Q: What is the target, and where does the binder sit?

A: It is a MaoC-like domain-containing protein from Actinomycetes. The binder, a 79-residue minibinder, covers an alanine-rich helical surface and pairs with a neighbouring strand. Every structure and binding effect described here is computed, with no experimental measurement behind it.

Q: Here is the target: MTTTSPISVGTQLPAVARQPDATQLFIYSAAAWNAHRIHIHREQARAEGHRDLVVQGSLQGAWLADLAASWAGEHGRVRRVHFRNTGTAYVDEELTVSGEVTAVRMLPDGCTEAELALQVAGPDGVTAKGGATVVLPAGEQQ

And here is the starting binder: SIHIIVDMSKFKTEKDIIAFAEKNGFNPEYVKKLLEEAKSENPNALEPLIFNVAMELGEKYGDDDDEEITIDFIYPDDQ

Structure prediction before any mutation:
Amino acid sequence: MTTTSPISVGTQLPAVARQPDATQLFIYSAAAWNAHRIHIHREQARAEGHRDLVVQGSLQGAWLADLAASWAGEHGRVRRVHFRNTGTAYVDEELTVSGEVTAVRMLPDGCTEAELALQVAGPDGVTAKGGATVVLPAGEQQ
Amino acid sequence: SIHIIVDMSKFKTEKDIIAFAEKNGFNPEYVKKLLEEAKSENPNALEPLIFNVAMELGEKYGDDDDEEITIDFIYPDDQ
Repeated sequence: MTTTSPISVGTQLPAVARQPDATQLFIYSAAAWNAHRIHIHREQARAEGHRDLVVQGSLQGAWLADLAASWAGEHGRVRRVHFRNTGTAYVDEELTVSGEVTAVRMLPDGCTEAELALQVAGPDGVTAKGGATVVLPAGEQQ
Repeated sequence: SIHIIVDMSKFKTEKDIIAFAEKNGFNPEYVKKLLEEAKSENPNALEPLIFNVAMELGEKYGDDDDEEITIDFIYPDDQ
């Protein structure tokens, strides 16, 4: 007996915890040549009203894409990711990356296209919101 | 809003991803460090690095921090 269930609206993606430390934030800034001191200089972040180092928005966007790609699996494809930051994420705090299927349709070639709502949330609430479009081969389950 | 288009057919090896990052102004020494950290968590980390570079390109060319960034991934062999 084989059971392959179709994807449905409301399906929750497995949530992923992220807890970046100052070294990870520094390496990301150095790679991207991101000069904003709030990511790497704690006293400057606090002088600007943040309780600690601020996690880069682009890093959070990449985590949303990672969740979508992981969910789509080896044979799926991520066609689009979009996001914006809606709050501040901080170093050493646990951040939850989560998502939900919001639309499903069959493409002309028999593949399944799914739209995902995605977010990052920390202790103070949602810090990034976005979505993704993924394409799954016909009959493949997640 | 900011739109970035990434041609996924250009990324066959880690070297291609590093070259993409370097062409777009990233520091290749630290891009390699990002790859090493990603691989320690997931040996199949090539796609996540592409995402990291694409997202940072969106932020580099955006006008402010709350602007929406959209990345479109193109797969030319998609039929």

How do they meet?

A: The binder's second helix and the loop before it face target residues 26 to 32. Its third helix lays F51 and M55 around target A62, and its second strand makes backbone hydrogen bonds with target R79, V81 and F83. Each candidate adds substitutions to the template, meaning the best binder so far.

Q: What happens with F26V and E68D?

A: The predicted effect is negative. Binder F26 rests against target A31 and A32, whereas the smaller valine only grazes the surface. D68 forms a salt bridge with target R84 but lacks glutamate's hydrogen bond to target H82. Shorter reach at either position could explain the loss.

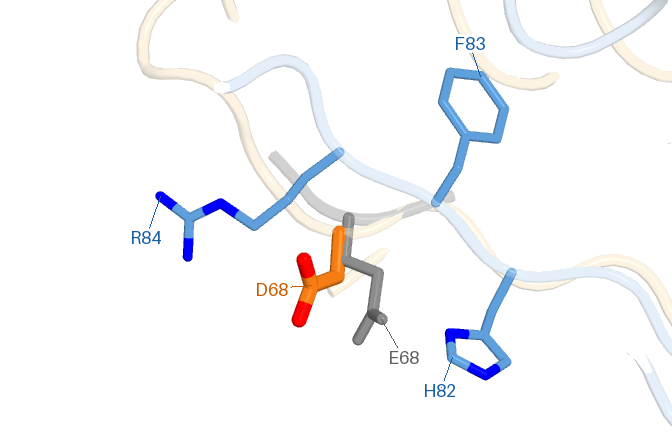
E68D beside target H82, F83 and R84, with the old side chain gray, the new one orange and target residues blue. Dashes in these pictures mark polar contacts in a single prediction; some don't hold up in repeat predictions, and the text doesn't count them.

Q: And I69A with F73P?

A: This candidate scores far below the template. Originally, I69 and F73 pair with the backbones of target F83 and R79. No reliable placement emerges afterwards, so the new contacts are unknown. Proline lacks an amide hydrogen and may disrupt strand pairing, while alanine removes hydrophobic bulk.

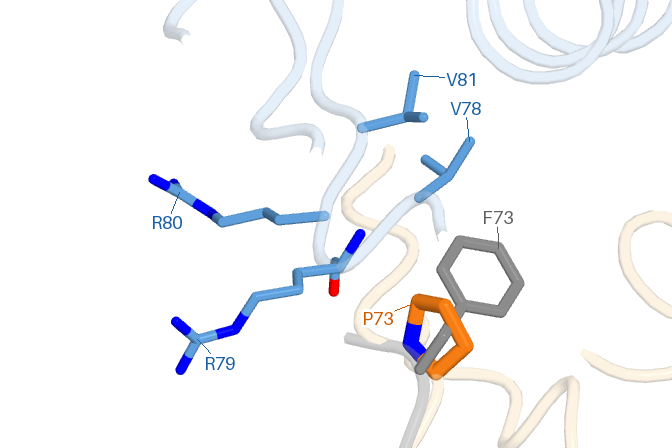
F73P with target V78, R79, R80 and V81.

Q: How do N27V and N52Q fare?

A: Their predicted effect is positive, and this becomes the template. Loop residue 27 keeps its backbone hydrogen bond to target A31 while its packing shifts to target W33. In the third helix, the longer Q52 retains target Y28 and also reaches A62. Either could improve the fit.

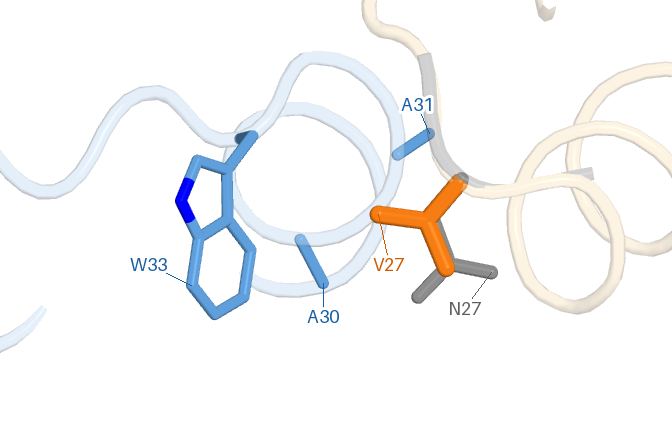
N27V with target A30, A31 and W33.

Q: What about E37M and E47L?

A: They score below the template. The original helical glutamates only brush target Q24 and A69, respectively, and their replacements stay peripheral, with M37 also grazing target I27. The pair probably gives up favourable solvation while burying little.

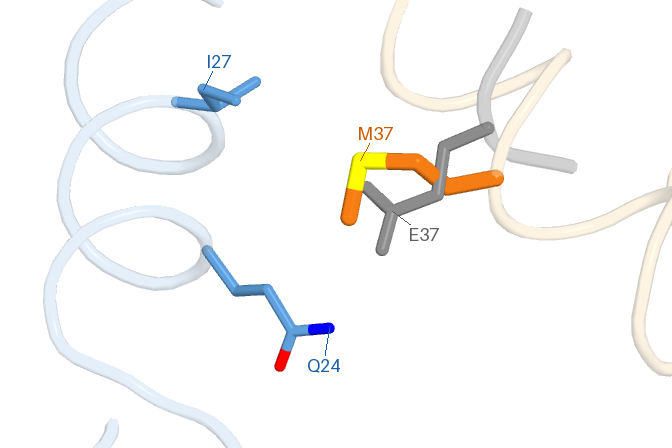
E37M near target Q24 and I27.

Q: What do F51M and I69N do?

A: The predicted effect is negative. Binder F51 spans target A62, A65, D66 and A69; methionine leaves A62 and D66 and reaches V78. N69 preserves the pairing with target F83, but asparagine generally suits strands less than isoleucine. Either the lost ring or the polar replacement may matter.

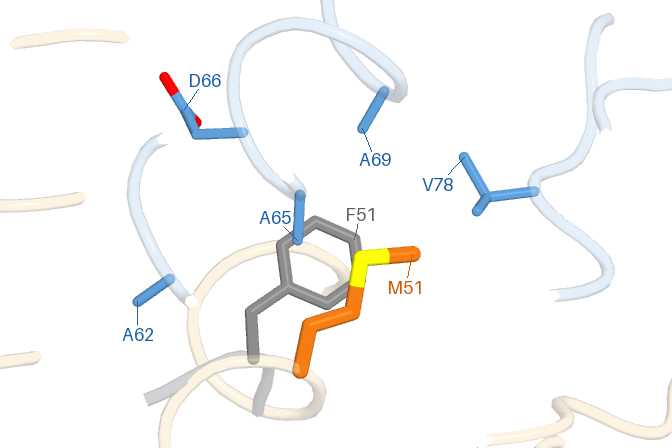
F51M among target A62, A65, D66, A69 and V78.

Q: And F26L together with V27N?

A: The candidate scores about level, so the template stays. L26 keeps target A32 but loses A31, while the restored N27 touches target A31 and W33 with its backbone bond intact. The loop appears to tolerate this redistribution.

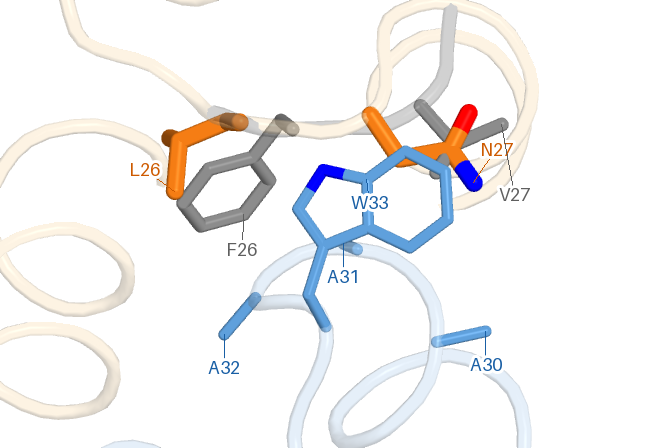
V27N and F26L beside target A30, A31, A32 and W33.

Q: How does E47F with F51R compare?

A: It falls below the template. F47 gains contact with target A69 and V78, and R51 forms a salt bridge with target D66 while leaving A69. Those gains may not repay the cost of placing a charge against target A62 and A65.

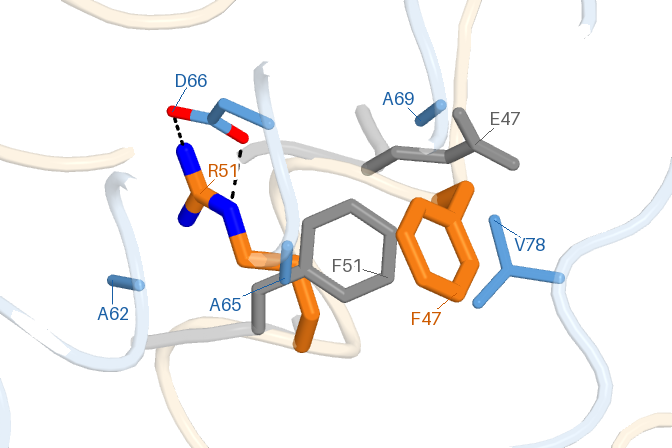
F51R and E47F with target A62, A65, D66, A69 and V78.

Q: What comes of G25D and F73Y?

A: A negative predicted effect. Loop position 25 remains marginal to the interface, and Y73 keeps phenylalanine's contacts with target V78, R79 and V81. The contacts do not explain the decline.

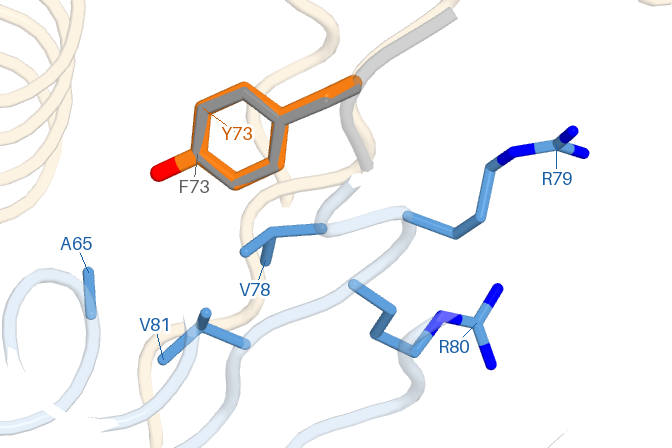
F73Y among target A65, V78, R79, R80 and V81.

Q: And G25S with E59P?

A: This scores far below the template. Binder E59 hydrogen-bonds to both the backbone and side chain of target S58, whereas proline merely touches it and probably distorts the third helix. Consistent with that, binder F51 loses target A62 and D66. S25 has no stable target contact, though it could still contribute.

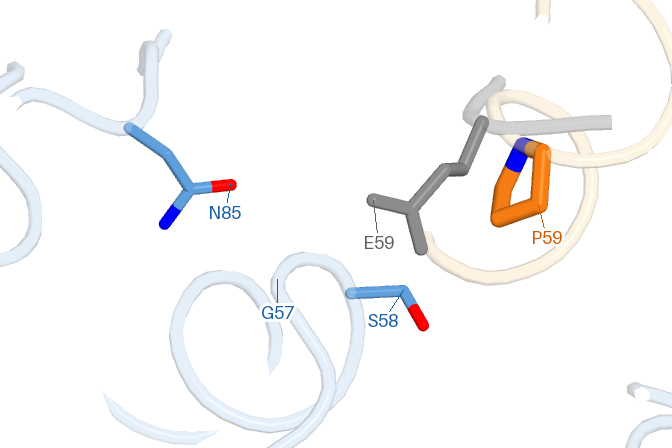
E59P near target G57, S58 and N85.

Q: What about D66A and F73A in the binder?

A: The predicted effect is negative. Loop position 66 only skims target R84 and N85 in either form. A73 keeps the backbone bond to target R79 but cannot reach V78 or V81, suggesting that the ring supplies useful packing beyond strand pairing.

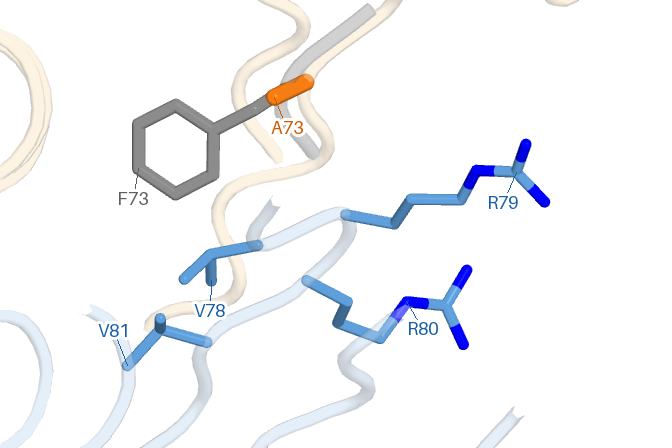
F73A with target V78, R79, R80 and V81.

Q: How do E41H and I71V score?

A: Above the template, and both are carried forward. In the second helix, E41 only brushes target R18, and histidine has no lasting contact. V71 keeps isoleucine's backbone pairing with target V81. Elsewhere, target R84 gains a backbone hydrogen bond from binder D66 and loses its salt bridge with binder E68. These exchanges offer no clear explanation for the gain.

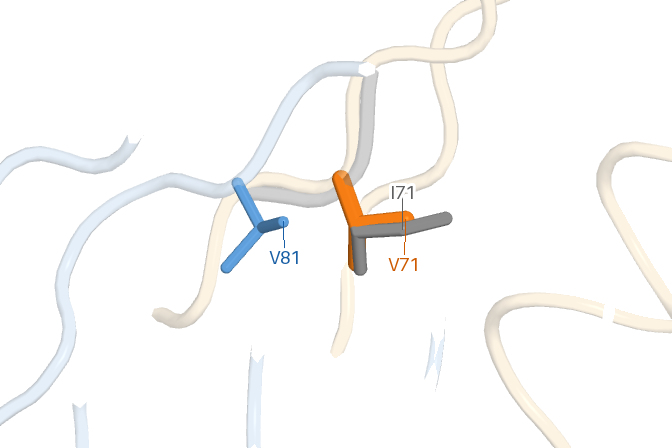
I71V beside target V81.

Q: What is the effect of E56P with F73Y?

A: It is predicted to be strongly negative. Binder E56 touches target A32 and hydrogen-bonds to target S58; proline loses both, while Y73 preserves the contacts with target V78 and R79. Since the earlier candidate containing F73Y suffers less, proline inside the third helix is the likelier main cause.

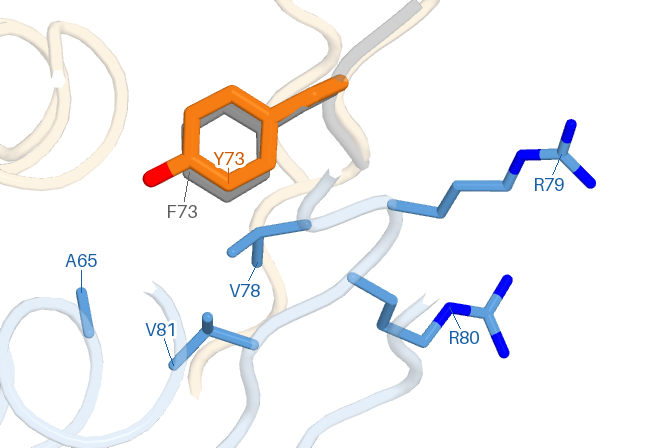
F73Y alongside target A65, V78, R79, R80 and V81.

Q: And E59D with V71A?

A: The predicted effect is roughly neutral, and neither is kept. The shorter D59 loosens contact with target S58, while A71 still pairs with target V81. Position 71 seems to work mainly through its backbone.

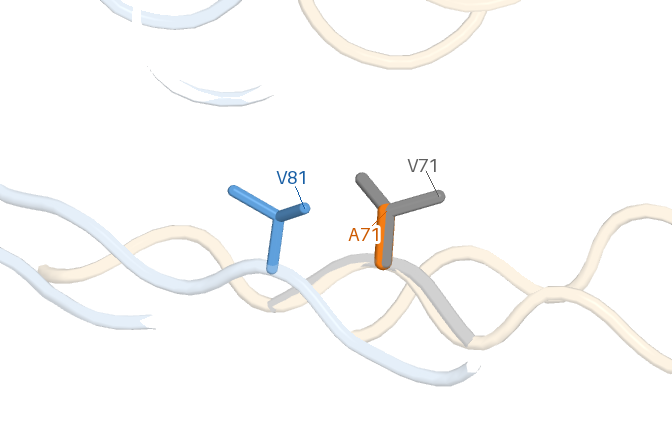
V71A beside target V81.

Q: Where do Y30W and D78Y land?

A: About even with the template, which is retained. In the second helix, the larger W30 adds target F26 and I27 to its contacts with target A30 and A31. In the tail, Y78 trades a salt bridge with target R79 for contact with target R77. The changes may offset each other, or both may matter little.

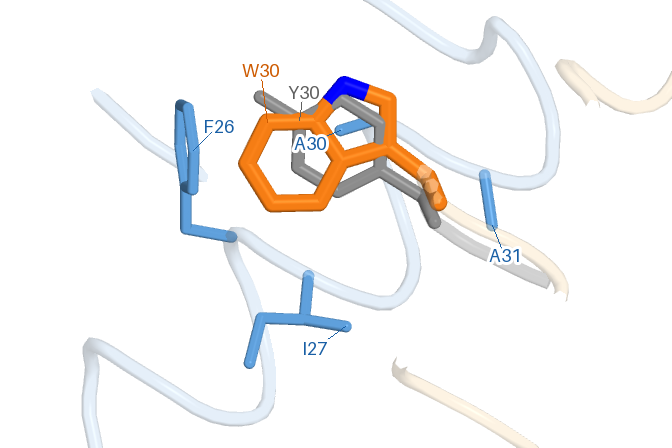
Y30W with target F26, I27, A30 and A31.

Q: What happens with P48K and Q52V?

A: The candidate scores below the template. Like proline, K48 touches target D66, and it adds a salt bridge there, but it also approaches the positive target R18. V52 keeps target Y28 and loses A62. Charge repulsion and valine's weak preference for helices are both plausible costs.

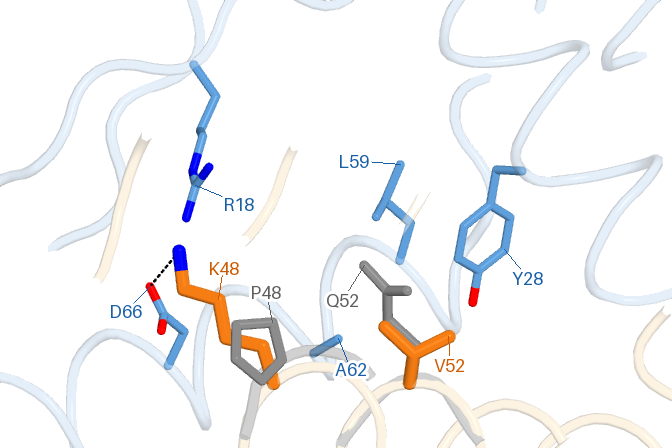
Q52V and P48K among target R18, Y28, L59, A62 and D66.

Q: And E47I with P48R?

A: The predicted effect is negative. I47 gains packing against target A69 and V78, but R48, still touching target D66, brings a positive charge near target R18. Binder F51 also loses target D66 and A69, and binder M55 loses target V81, so the helix may sit less well.

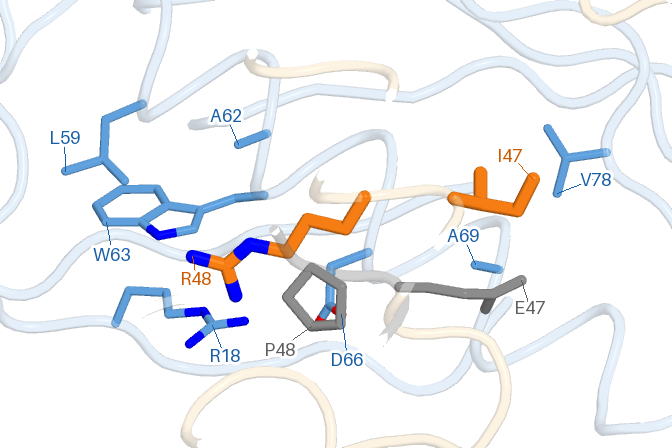
P48R and E47I with target residues including R18, D66, A69 and V78.

Q: How do D65H and D72V fare?

A: They score much the same, leaving the template unchanged. In the loop, H65 loses aspartate's backbone hydrogen bond to target N85. On the strand, V72 replaces a salt bridge to target R80 with simple packing. Neither polar interaction appears essential.

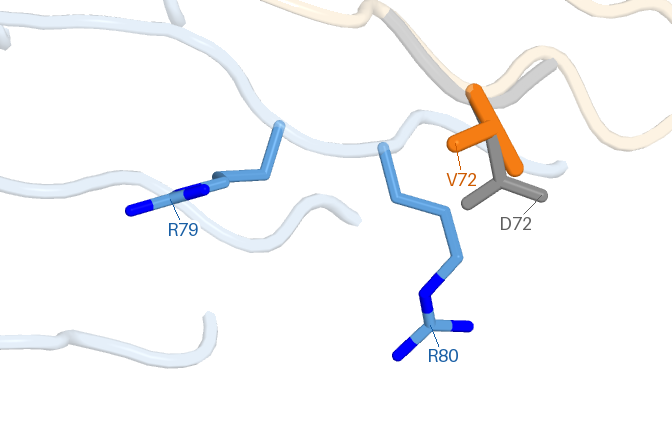
D72V beside target R79 and R80.

Q: Which design is best overall?

A: The one carrying N27V, E41H, N52Q and I71V. It scores far above the starting binder, and its interface is predicted with confidence. The substitutions arrive in pairs, so none earns individual credit.

Its sequence is: SIHIIVDMSKFKTEKDIIAFAEKNGFVPEYVKKLLEEAKSHNPNALEPLIFQVAMELGEKYGDDDDEEITVDFIYPDDQ

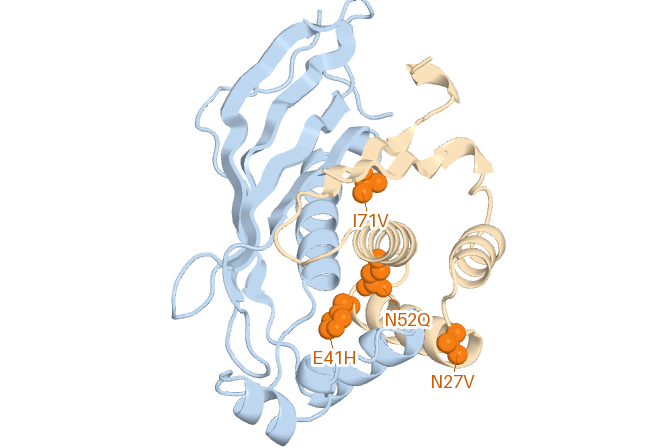
The final complex, with the target pale blue, the binder pale orange and side chains that differ from the start as orange spheres.

Q: What does this target want from a binder?

A: The predictions favor an intact helix beside a paired strand. On the helix, hydrophobic F51 and M55 cover the patch around target A62, Q52 spans target Y28 and A62, and E56 hydrogen-bonds to target S58. On the strand, positions 69, 71 and 73 pair with target F83, V81 and R79, with isoleucine favored at 69, a small hydrophobic residue sufficient at 71 and phenylalanine favored at 73. The binder loop near target A31 and W33 suits phenylalanine or leucine at 26 and a preserved backbone bond at 27.

Bearing in mind that every comparison involves paired substitutions, the predictions argue most strongly against proline at binder positions 56, 59 and 73. They also disfavor positive charge at 48, replacing the ring at 51, trimming 73 to alanine, and adding hydrophobic side chains at the peripheral position 47.